Scientist: The target is a bacterial Roadblock/LAMTOR2 domain-containing protein.

Target sequence: MSQKQTVNEYQFKMAQHILQQLREAISPDYLGLVSTNGHSILSLASPGFVDTDAVASLAASSYAATRQLARLLTDSDFTMMFNEGKRLNVHIAQVSDNVLLVVCFRRVASIGKVRVLTNRAIGALSDAITRYDDKQGPRRSDGRYTESAGAAVDRMLHAEGASEDGTD

Starting binder sequence: SKELEKKYKKYTKEELKNDMKKLLAELYKTQDQIDDLEKEGTKEAKKEIKKLKKKQSRLVDEFGTAKKIYWEKKAQ

This is the structural model for those sequences.
């Protein structure tokens, strides 16, 4: 039946690159890009972390429930959730309308470091998966590609540099 | 790769940002070319799609490396 493609092949490769860099930086037990429908798009898991499909399904359901709670209690959506456990922590954040990032990492890891690096990855993933121009726009030209890509890079670097000093 | 890293380490942060913009623009253009060729469905189109996908892979690696080096300079 009709399936919306969540990411195309180039977006998948960009996401793979970004997730591999995040894995090297924080050494998580599980790192996954998950559709909001509960399907695993891409996962990197340590040996022995076995239920990646179940993780994707449950993470999407849990995040959806948390968004409903936020809507009932506030005027805005939550964009992330964090669950601290006795052994592992689970961080779920929205990357795009249809895509979540799920990070499962050891309790002993620095939560601050993981949050900073994960936020940088979320920004990069969002820009890699989301294109700023409308493909149905008037026409495609080198000027349009340059403008759209320039805006995306500027947003990506600004989001990732939120902890930058700020001497403009 | 380490060769790309050595190349980009010689760049200023502004040069890295400009290269990232050029690389992403080319990635957008390449994906549109692939999408158009997939509508044709001919053997010639499929052969060209394979070439464009190899180009995409190289561009993604270059973009990722340039971004990594950009943040290494900004962190210090």
């Amino acid at each position: 039946m009709s399936q919306k493609q969540t990411v195309n092949e180039y977006q998948f490769k960009m996401a793979q690159h970004i997730l591999q860099q995040l894995r090297e930086a924080i050494s998580p037990d599980y790192l996954g890009l998950v559709s909001t429908n509960g399907h695993s798009i891409l996962s990197l898991a340590s040996p022995g972390f076995v239920d990646t499909d179940a993780v994707a399904s449950l993470a999407a359901s849990s995040y959806a429930a948390t968004r409903q709670l936020a809507r009932l209690l506030t005027d805005s959506d939550f964009t992330m959730m964090f669950n601290e456990g006795k052994r592992l922590n689970v961080h779920i954040a929205q990357v795009s309308d249809n895509v979540l990032l799920v990070v499962c990492f050891r309790r002993v890891a620095s939560i601050g470091k993981v949050r900073v690096l994960t936020n940088r990855a979320i920004g990069a993933l969002s820009d890699a998966i989301t294109r700023y121009d409308d493909k149905q726009g008037p026409r495609r030209s080198d000027g349009r590609y340059t403008e759209s890509a320039g805006a995306a890079v500027d947003r990506m670097l600004h989001a990732e540099g939120a902890s930058e000093d700020g001497t403009d | 790769s380490k060769e790309l890293e050595k190349k980009y380490k010689k760049y200023t942060k502004e040069e890295l940002k400009n290269d990232m913009k050029k690389l992403l623009a080319e990635l957008y253009k390449t994906q549109d070319q692939i999408d158009d060729l997939e509508k044709e469905g001919t053997k010639e189109a499929k052969k060209e799609i394979k070439k464009l996908k190899k180009k995409q892979s190289r561009l993604v690696d270059e973009f990722g490396t340039a971004k990594k080096i950009y943040w290494e300079k900004k962190a210090q």

Colleague: All the structures and outcomes here are computed predictions, not measurements.

Scientist: In the first trial, how does G64N affect the predicted favourability of binding?

Colleague: It falls sharply, so the starting design remains the reference. G64, on the binder's helix 3, only grazes target H17 and Q21. With asparagine there, no reliable pose emerges. The spot may have too little room for a larger residue.

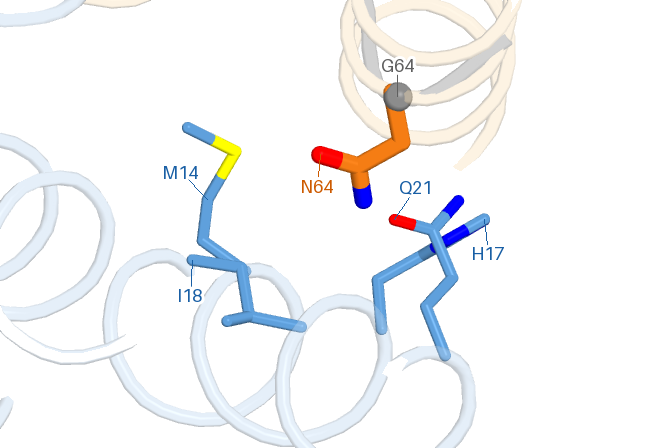
G64N overlaid on the earlier pose near target M14, H17, I18 and Q21, with the old side chain gray, the new one orange and target residues blue. The close-ups each come from a single predicted structure, whose polar contacts are dashed; the description keeps to bonds found in a majority of the models.

Scientist: Is the binder predicted to bind better with D35E?

Colleague: Yes, better, and this becomes the reference. D35, on helix 2, has no steady contact, whereas glutamate forms a salt bridge with target R131. Its extra methylene probably brings the negative charge within reach.

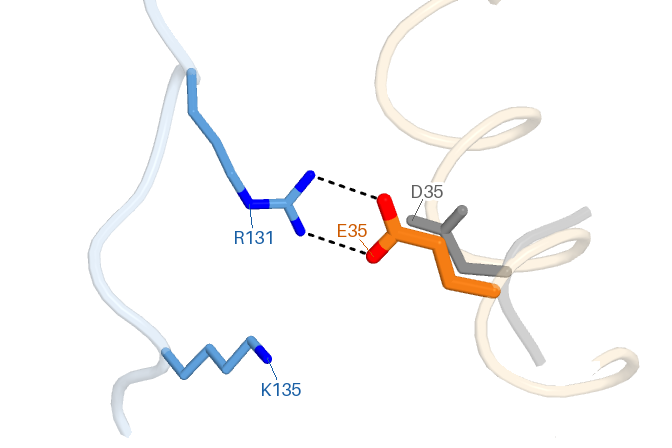
D35E with target R131 and K135.

Scientist: Does K21R improve predicted binding?

Colleague: No, it is neither better nor worse, so lysine stays. At this helix 2 position, both residues pack against target G150 and V153 and form a salt bridge with D154. Either long, positive side chain seems to serve.

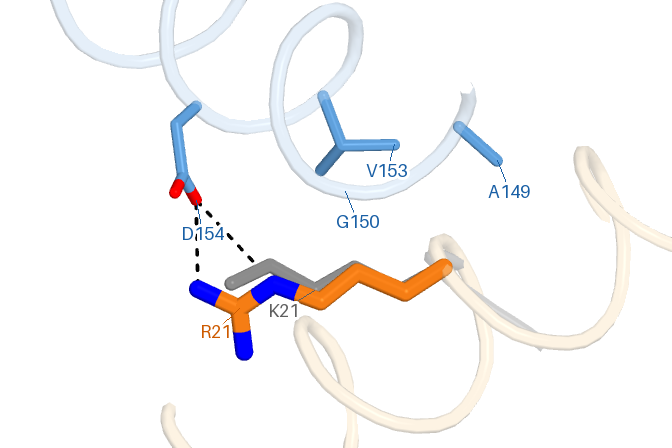
K21R with target A149, G150, V153 and D154.

Scientist: What does A75L do to predicted binding?

Colleague: It is essentially unaffected, and the reference stands. Neither residue makes steady target contact from this end of helix 3, so the added hydrophobic surface apparently goes unused. Binder K67 loses its packing on target M156, at no evident cost.

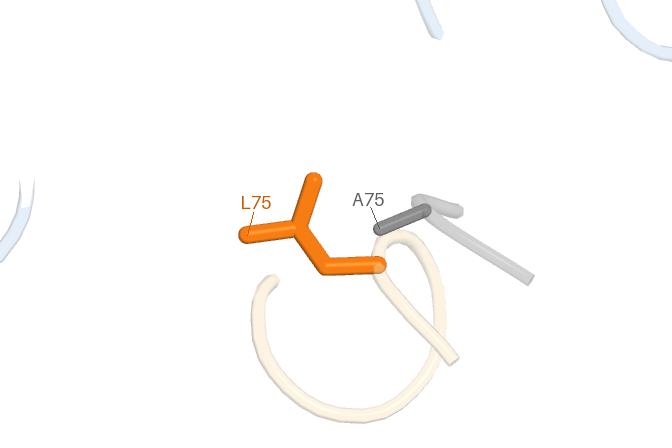
A75L, with no target residue close enough to draw.

Scientist: Should the binder bind better with Q31M?

Colleague: No, the prediction is far worse. Q31, on helix 2, packs against target N8 and Y10, while methionine holds neither. The pose shifts, binder L27 leaves Y10, and binder D32 trades target R140 for R139. The polar amide may help seat this helix, and we keep it.

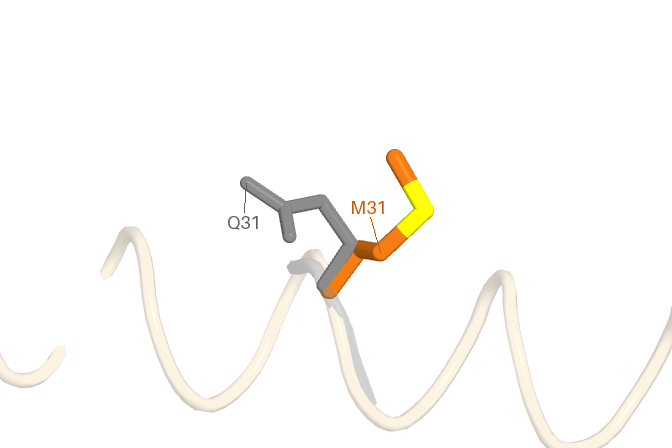
Q31M, with the old binder overlaid on the new pose and no target residue close enough to draw.

Scientist: Is the A25G variant a predicted improvement?

Colleague: No, it comes out level, and alanine stays. Its methyl group on helix 2 rests against target Y145, while glycine only brushes Y145 and A149. Binder D32 also loses its salt bridge to target R140. Neither contact looks essential here.

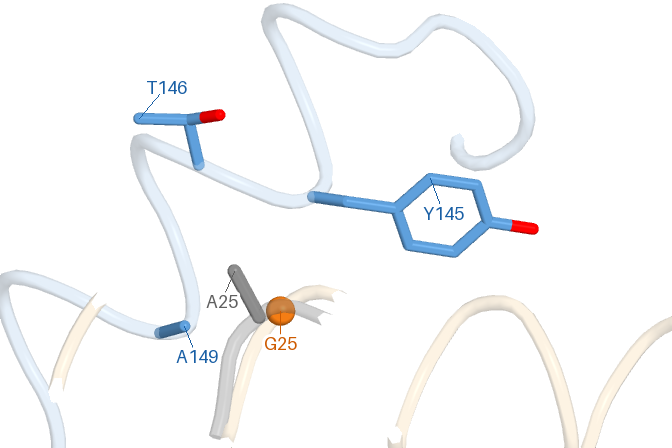
A25G with target Y145, T146 and A149.

Scientist: How does computed binding respond to D36E?

Colleague: It weakens, so we keep aspartate. D36, on helix 2, forms a salt bridge with target R140. Glutamate makes no steady contact, and binder D32 stops packing on R140. The lengthening that helps at position 35 seems to misplace the charge here.

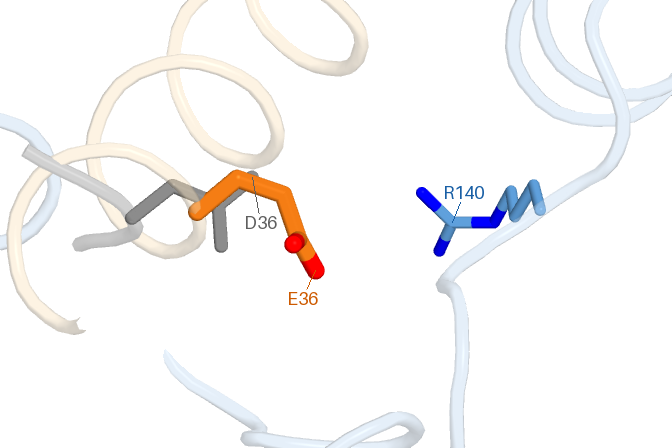
D36E with target R140.

Scientist: Does the model favor Q31E over the reference?

Colleague: No, predicted binding is worse. Glutamate hydrogen-bonds to target N8 but gives up glutamine's packing on N8 and Y10. Both replacements lose Y10, which suggests that a neutral amide sits best beside that ring. Q31 stays.

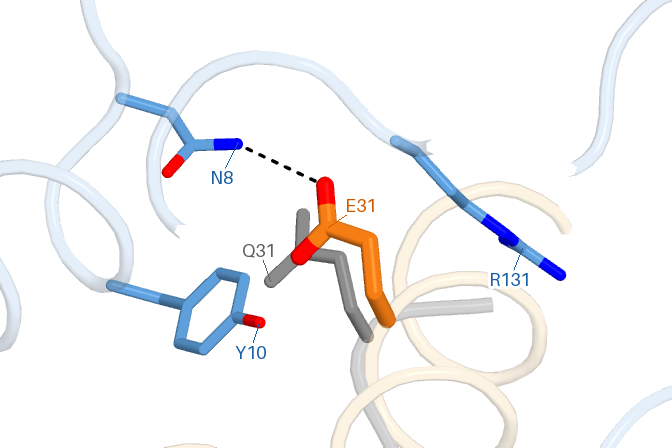
Q31E with target N8, Y10 and R131.

Scientist: Does E35R represent an improvement in predicted binding?

Colleague: No, a regression, so E35 stays. The salt bridge to target R131 disappears, and the pose shifts. Arginine lies against target H39, D134, K135 and G137, hydrogen-bonding to H39 and the backbone of G137 and P138. Binder L24, L27 and Y28 find new partners, but L27 and Q31 leave target Y10, and binder K29 loses target D142. The new contacts apparently don't compensate.

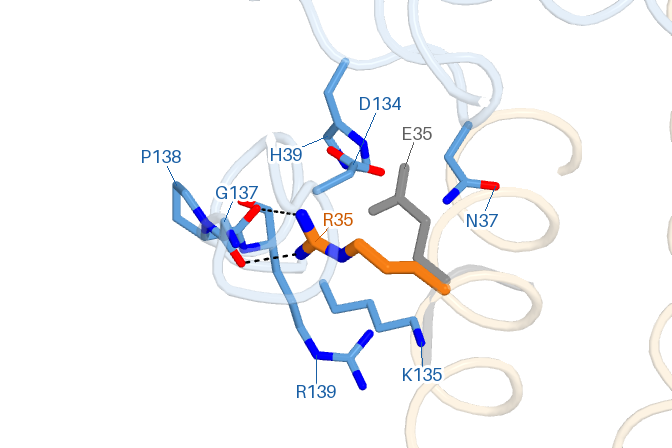
E35R, with the old binder overlaid on the new pose, near target H39, D134, K135, G137 and P138.

Scientist: How is the predicted favourability of binding affected by L27H?

Colleague: It drops steeply, and we keep leucine. L27, on helix 2, packs against target Y10, while histidine finds no steady partner. The pose moves, binder Q31 also loses Y10, and binder D32 loses its salt bridge to target R131. A polar ring is probably a poor substitute for leucine's hydrophobic packing.

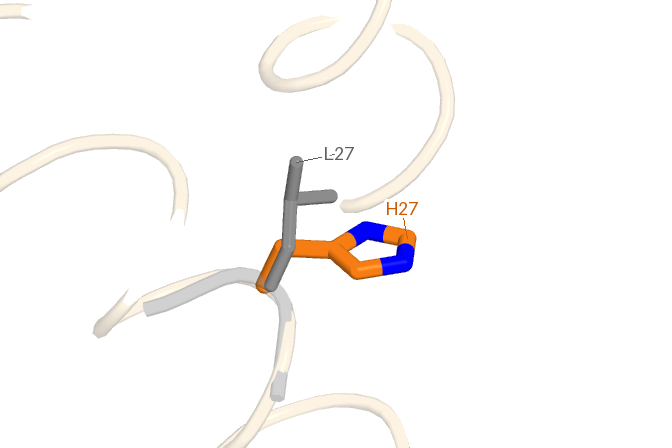
L27H, with the old binder overlaid on the new pose and no target residue close enough to draw.

Scientist: Is binding expected to be better with K21E?

Colleague: No, far worse, and lysine stays. K21 packs on target G150 and V153 and pairs with D154, but glutamate yields no dependable pose. Since arginine is tolerated, a likely cause is the negative charge facing D154.

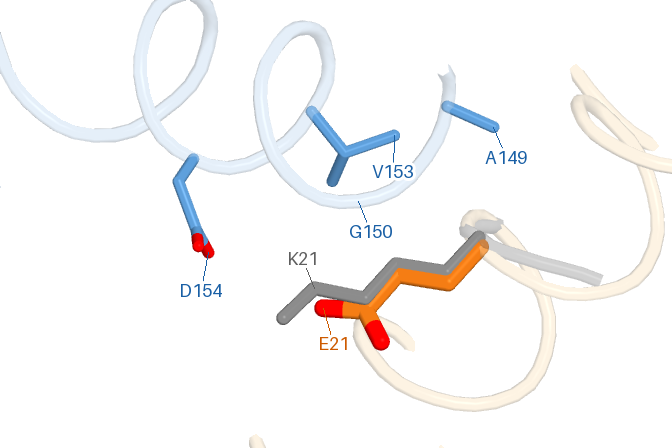
K21E overlaid on the earlier pose near target A149, G150, V153 and D154.

Scientist: Does K67Y improve on the reference in the predictions?

Colleague: Yes, by a large margin, making D35E/K67Y the reference. K67, on helix 3, hydrogen-bonds to target Q21 and packs on M156. Tyrosine instead packs against I18, Q21, A124 and L157, and binder W71 gains contact with target Q21. The aromatic ring plausibly covers this largely hydrophobic patch better than a flexible, charged chain.

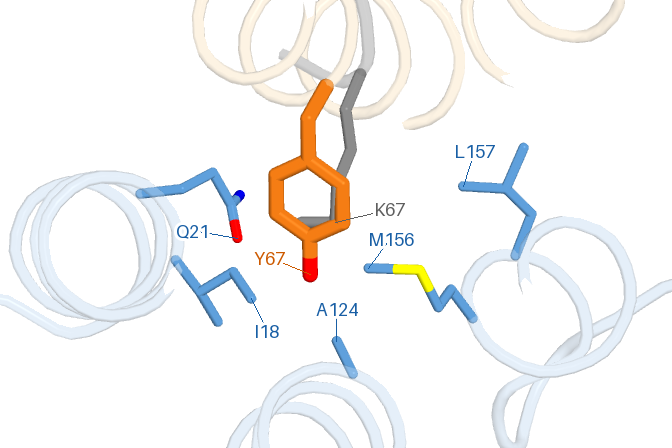
K67Y with target I18, Q21, A124, M156 and L157.

Scientist: What happens to predicted binding with S57M?

Colleague: It hardly changes, so serine stays. S57, on helix 3, hydrogen-bonds to target K13. Methionine packs on target E9 and Y10 instead, and binder L24 gains target M14. The new packing may simply offset the lost hydrogen bond.

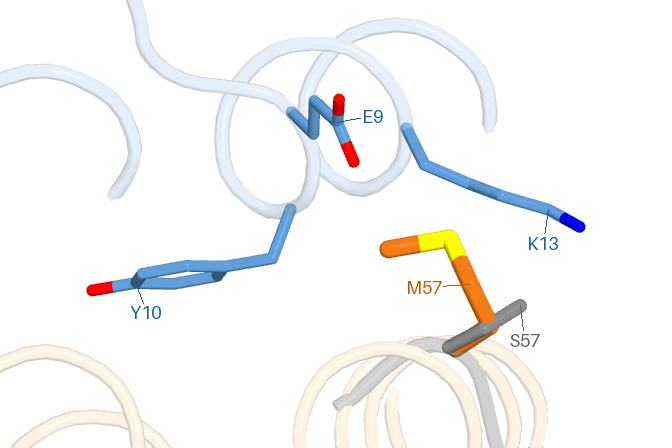
S57M with target E9, Y10 and K13.

Scientist: Is the binder predicted to do better with Q56D?

Colleague: No, much worse, so glutamine stays. Q56, on helix 3, packs against target Y10, which the shorter, charged aspartate scarcely reaches. Binder Y28 also loses target Y132, and binder E35 loses its bridge to R131. Weaker support at Y10 may loosen the wider interface.

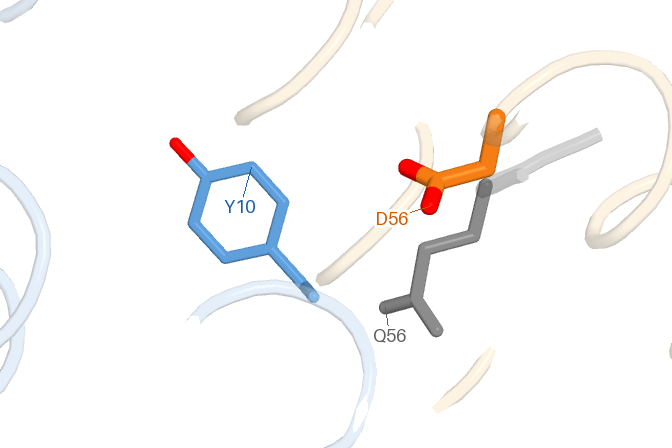
Q56D with target Y10.

Scientist: Is W71L a gain in computed binding?

Colleague: No, nor a loss, and tryptophan stays. W71, on helix 3, packs against target Q21, R120 and L157, while leucine keeps only Q21. Binder K68 gains packing on Q21, and binder K74 approaches the like-charged target R120. The large ring seems dispensable, though the contacts don't clearly explain why.

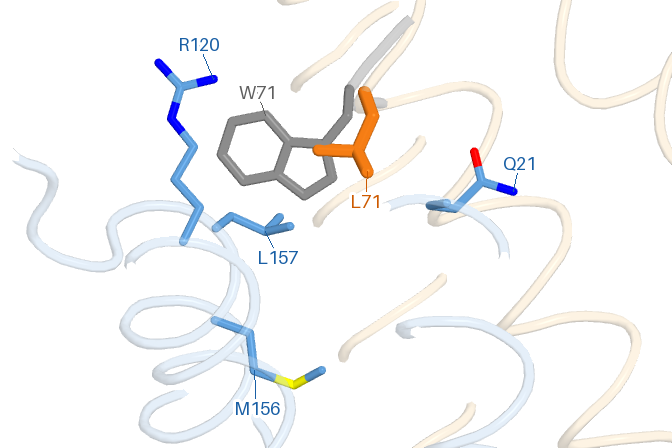
W71L with target Q21, R120, M156 and L157.

Scientist: How does K13R in the binder affect predicted binding?

Colleague: It is about the same, so the reference holds. Neither residue makes steady target contact from this part of helix 2, and the charge is preserved. Binder L24 picks up target M14, without evident benefit.

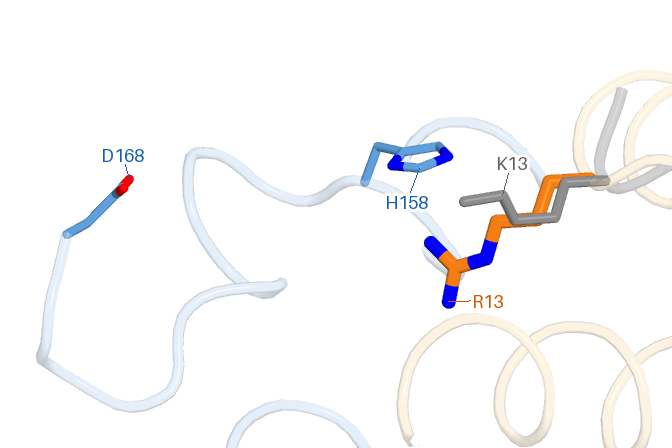
K13R with target H158 and D168.

Scientist: Which design is best overall?

Colleague: D35E/K67Y, which has a confidently modelled interface and is predicted to bind far better than the start.

Final sequence: SKELEKKYKKYTKEELKNDMKKLLAELYKTQDQIEDLEKEGTKEAKKEIKKLKKKQSRLVDEFGTAYKIYWEKKAQ

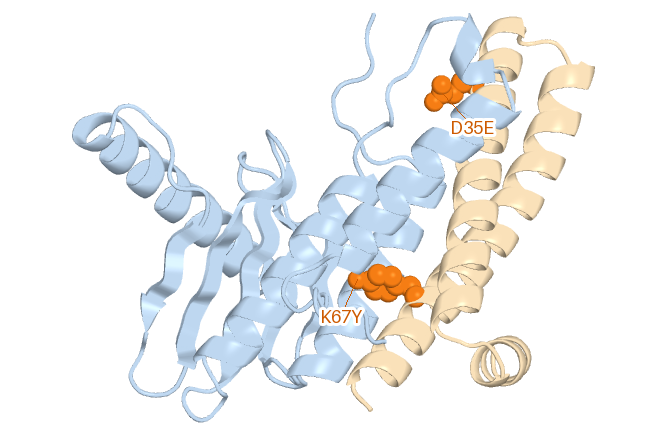
The final complex, with the target pale blue, the binder pale orange and the changed side chains, E35 and Y67, as orange spheres.

Scientist: So what does this target want from a binder?

Colleague: The predictions favor close packing around target Y10, supplied by hydrophobic L27 and the neutral glutamines Q31 and Q56. They also favor tyrosine at binder position 67, against target I18, Q21, A124 and L157. Binder M20, L24, Y28 and F63 pack along the target's Y145 to L157 helix, though no trial varies them.

Charges do best when matched in sign and reach: lysine or arginine at binder position 21 for target D154, glutamate at 35 for R131, and aspartate at 36 for R140. Binder positions 13, 25, 57, 71 and 75 tolerate the mutations tried, without gain. The predictions argue against reversing the charges at 21 or 35, lengthening D36, replacing G64 with asparagine, or loosening the packing on target Y10.